Substitutions in a minibinder against an MPN domain-containing protein

The target was an MPN domain-containing protein, possibly represented here by a single domain.

Target sequence: MRIRESSIKEIFTQGEREAPLEACGYLAGKDNIVIRVFPMVNIDKSEEHFSFDPVEQFRVMREARNEGVDILGVYHTHPNSPARPSAEDIKLAYDSSVVYVIASLLPGLEKVRAYKILKGEVTEELLTVEKNV

Starting sequence of the 71-residue minibinder: PPVNLEIIRILRSRGLRAMNPPVRGDSERQRREVRRQLRRLRRLRARAENPSEQALYHFDVYEERFEEFLA

The predicted pose of the binder on its target:
């Protein structure tokens, strides 16, 4: 998956605003390049897991269709843990058609990582940050 | 509960994609998939023992949207 640097900044801006709660949303684009971020409300209001409002999910699907972009991924933030899926993330990650992107608010390297999750099995995906293309 | 997790899996993976297909010209296949997912959703709802308010809200919204798509 390729993602714009500006999209990464949007994720962290939302994550910092909503901390200590997990921030979440959809990533959309074309040709496996993320160019659109759809921030969403974490209706779990949790520091350790998230869920979308289904009304907002359908709104985002309609907006993505109207903008001519595809849903490529689901992201969430970890305010106080590494950019790795928790056991709860794995249990709730059941759409194998999307890439799961996790952004850690902890200081350090590798703050954003991408995964495929299928039936409890986790495989890391290459995430390439692109400068404003 | 396990039923709530199964419901969330269905709602996020199959029904949603059927309603936002990558190709517009395959509407009959999409309608068949939405009908299949609606029947599955209703069976799971009927079997749910003490579903949470959040799970019931998800059921109601997805059921309404599937019915609108099929109308």
């Amino acid at each position: 998956m390729r993602i714009r640097e500006s999209s990464i900044k949007e994720i962290f801006t939302q994550g910092e605003r909503e901390a200590p709660l997990e921030a979440c949303g959809y990533l959309a684009g074309k040709d496996n390049i993320v160019i659109r971020v759809f921030p969403m409300v974490n209706i779990d209001k949790s520091e350790e897991h998230f869920s979308f409002d289904p009304v907002e999910q359908f709104r985002v699907m309609r907006e993505a269709r109207n903008e001519g972009v595809d849903i490529l991924g689901v992201y969430h933030t970890h305010p106080n843990s590494p950019a790795r899926p928790s056991a709860e993330d794995i249990k709730l990650a059941y759409d194998s058609s999307v890439v799961y992107v996790i952004a850690s608010l902890l200081p350090g390297l590798e703050k954003v990582r991408a995964y495929k999750i299928l039936k409890g099995e986790v495989t890391e995906e290459l995430l390439t940050v692109e400068k404003n293309v | 509960p396990p039923v709530n997790l199964e419901i969330i899996r269905i709602l996020r993976s199959r029904g949603l994609r059927a309603m936002n297909p990558p190709v517009r010209g395959d509407s009959e296949r999409q309608r068949r998939e939405v009908r299949r997912q609606l029947r599955r959703l209703r069976r799971l709802r009927a079997r749910a023992e003490n579903p949470s308010e959040q799970a019931l809200y998800h059921f109601d919204v997805y059921e309404e949207r599937f019915e609108e798509f099929l109308a």

The site centred on a target helix bearing P54, V55, Q57, F58 and M61, and extended to target L92, Y94 and D95. The starting binder met it with helices 1 and 3. All structures and binding effects described here, however plausible, were computed and not measured. Each variant was made from, and compared with, the best design so far, called the parent.

1. R65E was a predicted gain for binding. In binder helix 3, the arginine had rested against target F58. The glutamate kept that contact and added a salt bridge to target R62, while the backbone of binder M19 gained a hydrogen bond to target R65. An acid probably suited this basic patch better than another positive charge. This variant became the parent.

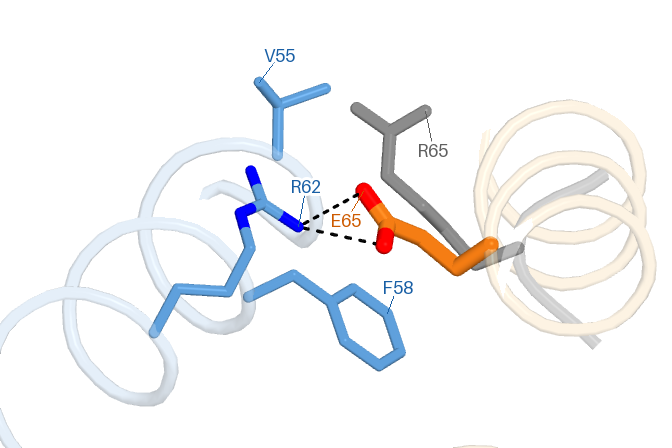
R65E beside target V55, F58 and R62, with the old side chain in gray, the new one in orange and target residues in blue. The close-ups each come from a single predicted structure, whose polar contacts are dashed; only those that persist from model to model count as bonds in the text.

2. R12L left the binder's modelled hold on the target about as it was. The helix 1 arginine had only grazed target S51 and F52, whereas leucine lay against target F58. Binder E6 and I10 also reached target Y94, and binder R17 packed against target S97. The extra packing brought no evident benefit, and the parent was kept.

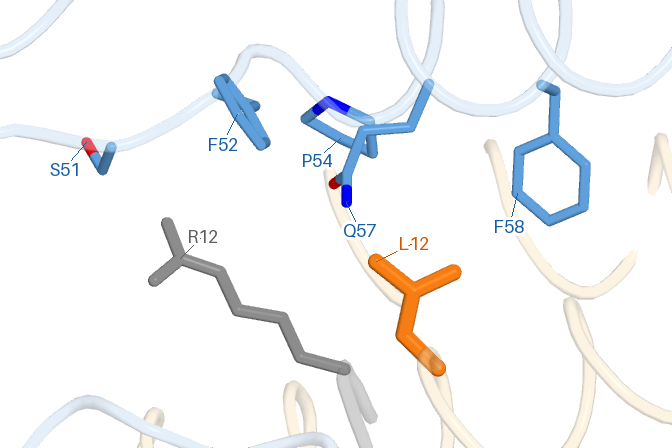
R12L with target S51, F52, P54, Q57 and F58.

3. As for R17H, Y57G and E65Y together, the binder was predicted to bind far worse. In the parent, binder R17 and E65 had formed salt bridges to target D95 and R62, and binder Y57 had hydrogen-bonded to target D53. The variant could not be placed reliably on the target. Removing all three interacting groups may have been responsible, but their shares were unknown. It was discarded.

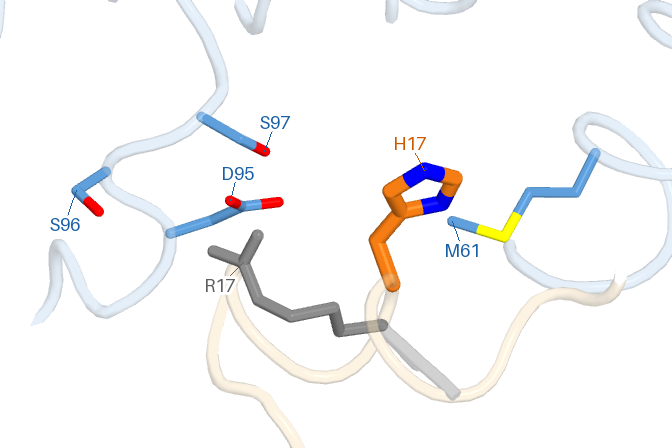
R17H, laid onto the parent's pose, with target M61, D95, S96 and S97.

4. For Y57M, the computed consequence for complex formation was a loss. The helix 3 tyrosine had touched target D53 and P54 and hydrogen-bonded to the aspartate. Methionine retained only the proline contact, and binder L16 lost touch with target Q57. This suggested that the acidic spot favored a ring bearing a hydrogen-bond donor over a flexible nonpolar chain. Tyrosine stayed.

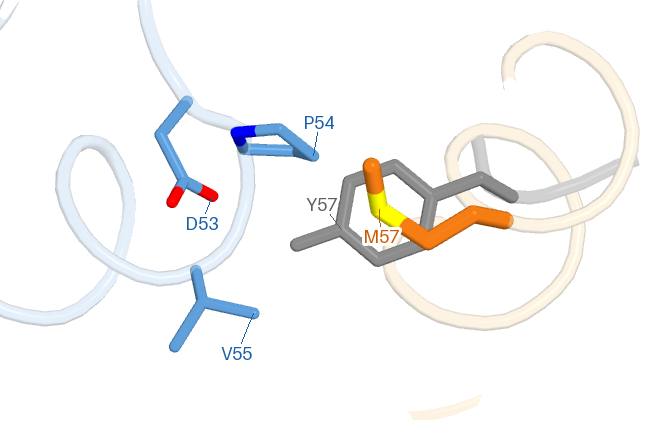
Y57M with target D53, P54 and V55.

5. With R17A, Y57R and E65L, predicted binding weakened sharply. No trustworthy arrangement of the complex emerged, so the new contacts were unknown. Alanine and leucine could not have made the parent's salt bridges to target D95 and R62. Arginine might in principle have paired with target D53, but it did not rescue the combination, which was dropped.

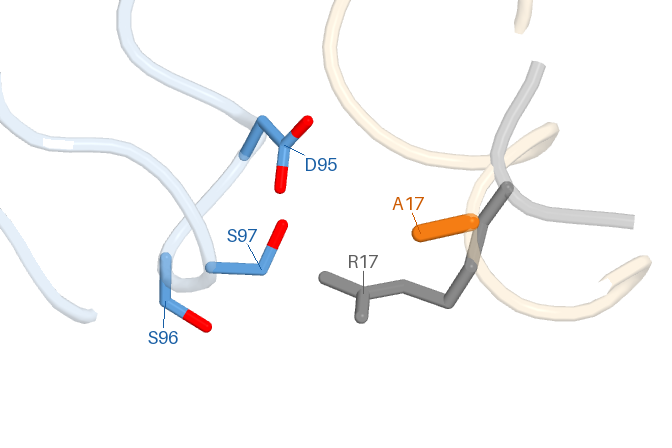
R17A, superimposed on the parent's pose, with target D95, S96 and S97.

6. The variant carrying V61I, Y62I and E65Q was modelled as a far worse binder than the parent. These helix 3 positions had together covered target P54, V55 and F58 and bridged to target R62. The variant's placement was uncertain. Two isoleucines may have fitted that surface poorly, and glutamine lacked the charge for a salt bridge, but no single cause was isolated. The parent stood.

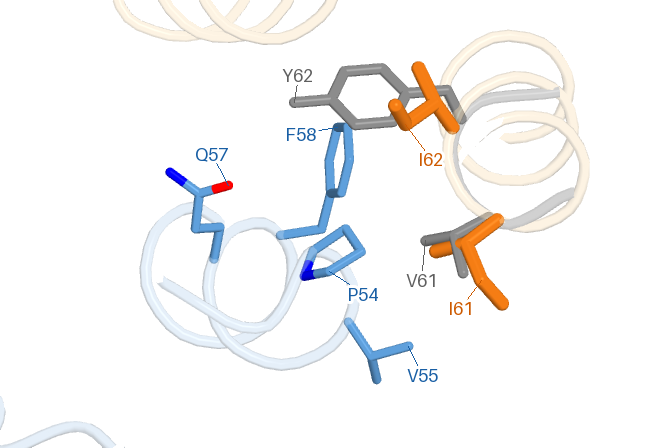
V61I and Y62I with target P54, V55, Q57 and F58.

7. L5R, R12Q and P22A together were a large predicted gain for binding. Binder L5 had no persistent contact in the parent, whereas arginine lay against target H49 and L92 and formed a salt bridge with target E88. Binder Q12 replaced a glancing contact with packing on target F52 and a hydrogen bond to that residue's backbone, while its own backbone bonded to target Q57. In the loop after helix 1, proline had made no lasting contact, but binder A22 touched target D70 and hydrogen-bonded to it through the backbone, perhaps using the amide hydrogen that proline lacks. Elsewhere, binder E6 paired with target K91 and binder R9 engaged target F50. Binder L16 left target Q57 and F58, and binder R17 lost its bridge to target D95. The broader polar network probably explained the gain, though no one substitution could be credited. All three entered the new parent.

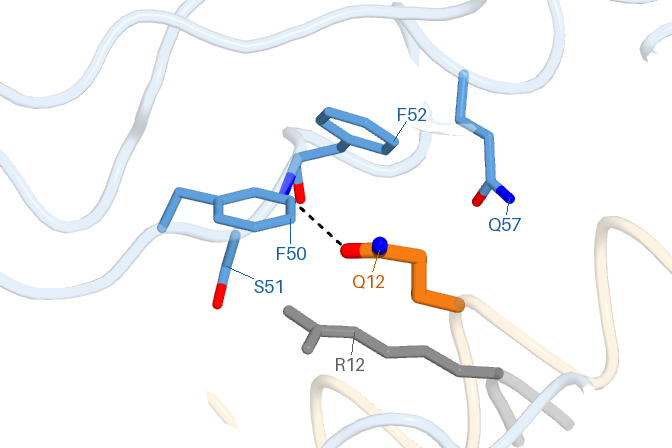
R12Q with target F50, S51, F52 and Q57.

8. R9A, Q37L and Y62T left the expected hold on the target far looser, with no dependable model of the complex. Binder R9 had hydrogen-bonded to the backbones of target F50 and L92. Binder Y62 had covered target P54, Q57 and F58 and hydrogen-bonded to the glutamine. Binder Q37, in helix 2, had no regular partner on the target, so the other two substitutions seemed the likelier causes. None was kept.

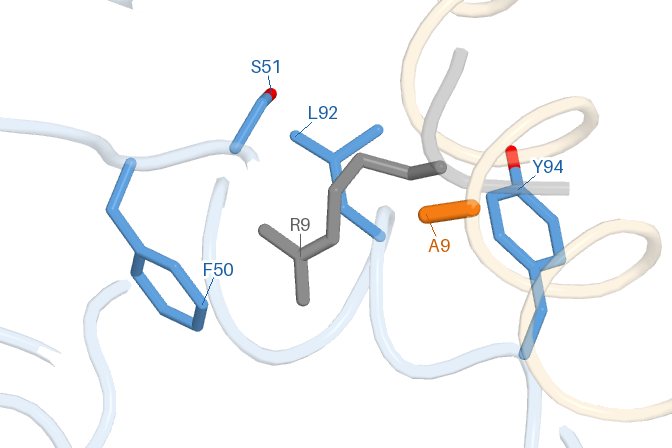
R9A, laid onto the parent's pose, with target F50, S51, L92 and Y94.

9. As for R9A alone, the binder was predicted to bind about as well as before. Alanine still touched target L92 and Y94 but gave up both hydrogen bonds and the packing on target F50 and S51. Those contacts were apparently dispensable, which shifted suspicion in variant 8 toward Y62T or the combination. The parent was unchanged.

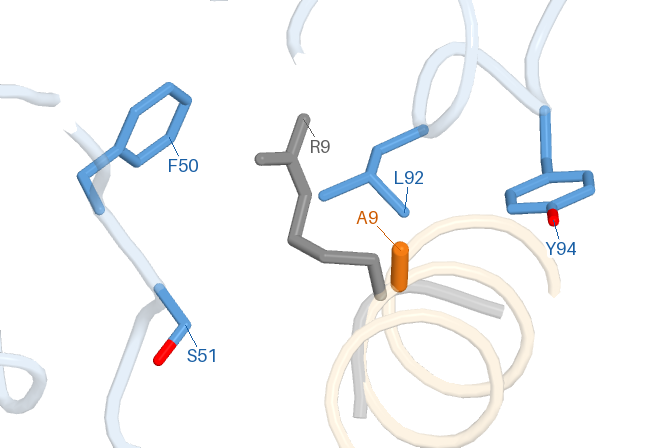
R9A with target F50, S51, L92 and Y94.

10. For I10Q, N50G and Y62T, the computed result was a large loss in complex formation, and the binder's position could not be established. In the parent, binder I10 had touched target Y94, and binder N50, in a loop, had no stable target contact. Threonine was probably too short to replace binder Y62 against target P54, Q57 and F58, although Y62T was again not isolated. The variant was set aside.

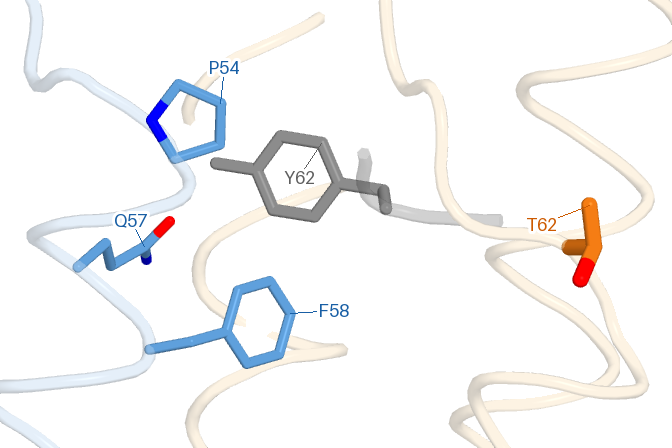
Y62T, superimposed on the parent's pose, with target P54, Q57 and F58.

11. With I10Q alone, predicted binding held steady. Glutamine rested on target Y94 as isoleucine had, although binder S13 lost its hydrogen bond to the backbone of target D95. This tolerance strengthened the case against Y62T in variant 10, without excluding N50G. Isoleucine was retained.

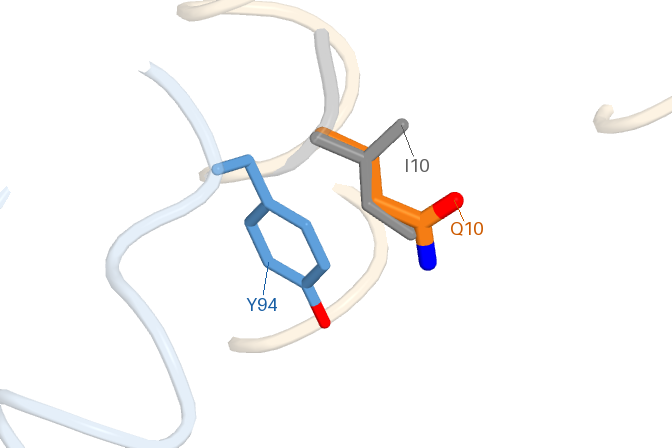
I10Q with target Y94.

12. The S13A variant was modelled as about as good a binder as the parent. The helix 1 serine had hydrogen-bonded to the backbones of target Y94 and D95. Alanine touched both without those bonds, and binder L16 gained contact with target M61. A small side chain seemed sufficient here even without a hydroxyl. The parent remained.

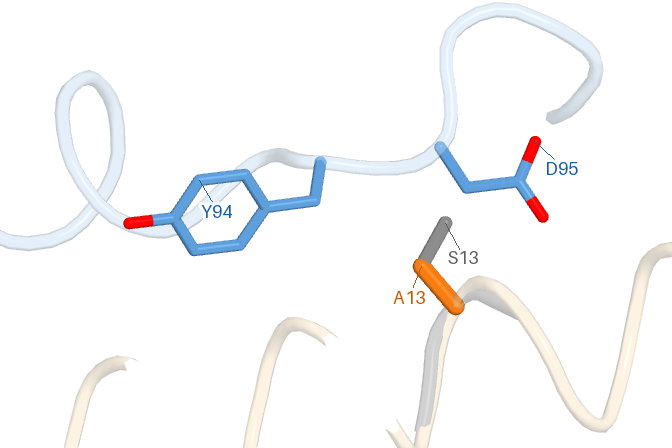
S13A with target Y94 and D95.

13. E64R was binding-neutral in the prediction. The helix 3 glutamate had no consistent target contact, and arginine only brushed target V55. The position was probably too peripheral for its charge to matter, and the substitution was not adopted.

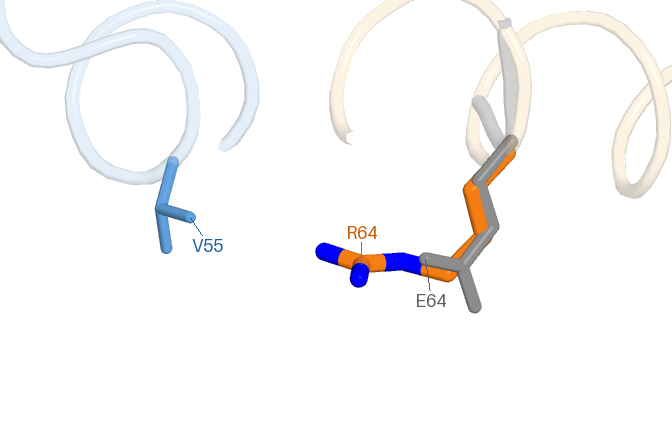
E64R with target V55.

14. V23N left the computed hold on the target essentially unchanged. Neither valine nor asparagine at this binder loop position made lasting contact with the target, consistent with the lack of effect. Valine stayed.

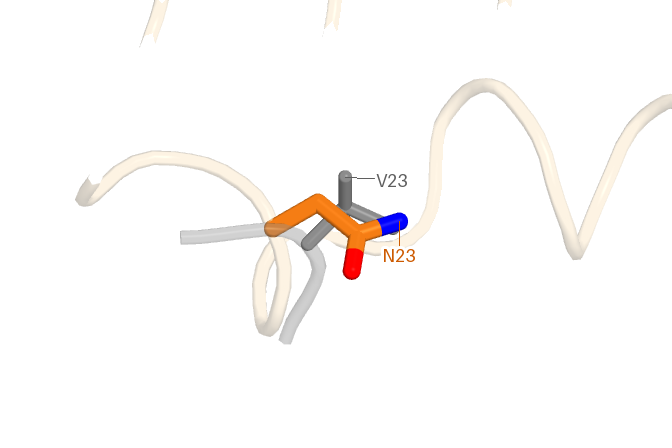
V23N, with no target residue close enough to be drawn.

15. As for I10V, the binder was expected to bind much as before. The shorter valine still reached target Y94. Taken with I10Q, this suggested that the contact was undemanding about exact size or polarity. The parent was kept.

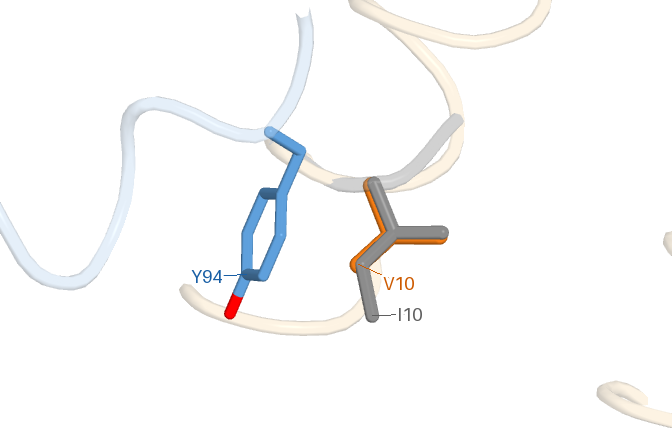
I10V with target Y94.

16. R5F, E6R and R17K together made no clear difference to predicted complex formation. Binder F5 lay against target D44 and H49, giving up target L92 and the bridge to target E88. Binder R6 exchanged the bridge to target K91 for a hydrogen bond to target Y94. Binder R17 had only skimmed target Y94 and D95, and lysine found no steady partner. Binder L16 gained target D95 and V98, while binder S13 traded its packing and backbone bond with target D95 for another hydrogen bond to that residue. The new contacts may have offset the lost salt bridges. The variant was not carried forward.

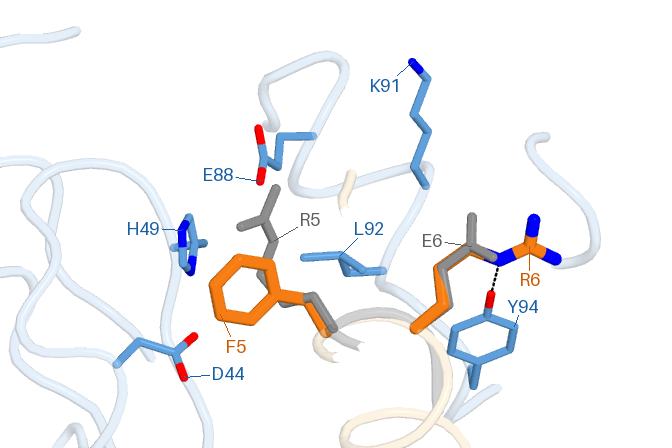
R5F and E6R with target D44, H49, E88, K91, L92 and Y94.

17. With L16F, modelled binding weakened greatly. The helix 1 leucine had nestled against target Y26 and I71. Phenylalanine kept the former but met target Q57 and M61 in place of the latter. Binder S13 lost both hydrogen bonds to the target backbone, and binder R9 lost target S51. New contacts from binder Q12, R17 and H58, to target Q57, S97 and F52 respectively, did not compensate. Since trimming binder R9 or S13 had been tolerated, a poor fit of the larger, rigid ring seemed the likelier cause. Leucine stayed.

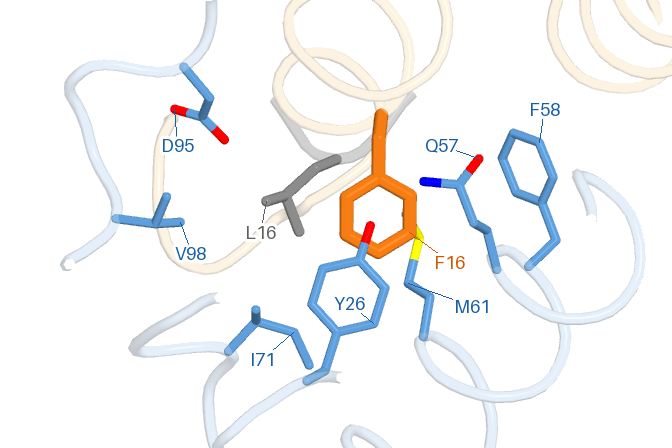
L16F with target Y26, Q57, F58, M61, I71, D95 and V98.

The best design overall was variant 7, carrying L5R, R12Q, P22A and R65E. It was predicted to bind far better than the starting design, and its interface was modelled with confidence.

Final sequence: PPVNREIIRILQSRGLRAMNPAVRGDSERQRREVRRQLRRLRRLRARAENPSEQALYHFDVYEEEFEEFLA

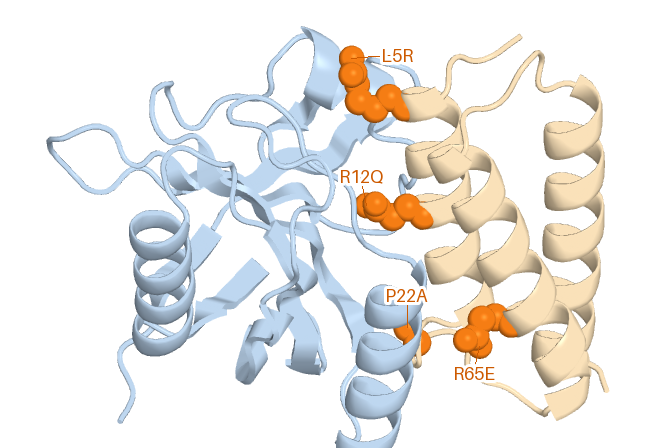
The whole final complex, with the target in pale blue, the binder in pale orange and the side chains that differ from the start as orange spheres.

The predictions favored a binder that covered target P54, V55 and F58 with helix 3 and met the polar groups around them. That meant tyrosine at binder position 57 for target D53, glutamate at binder 65 for target R62, and probably tyrosine at binder 62 beside valine at 61, although those two were changed only in combinations. In helix 1, binder position 16 favored leucine against target Y26 and I71. Binder R5, Q12 and A22 were favored as a set, reaching target E88, F52 and D70, though the arginine was replaceable in one combination. Binder positions 9, 10, 13, 23 and 64 tolerated the single substitutions tried. The changes to avoid in the binder were phenylalanine at 16, loss of the hydrogen-bonding ring at 57, a return to arginine at 65 and, less certainly, a small or branched aliphatic side chain in place of the ring at 62.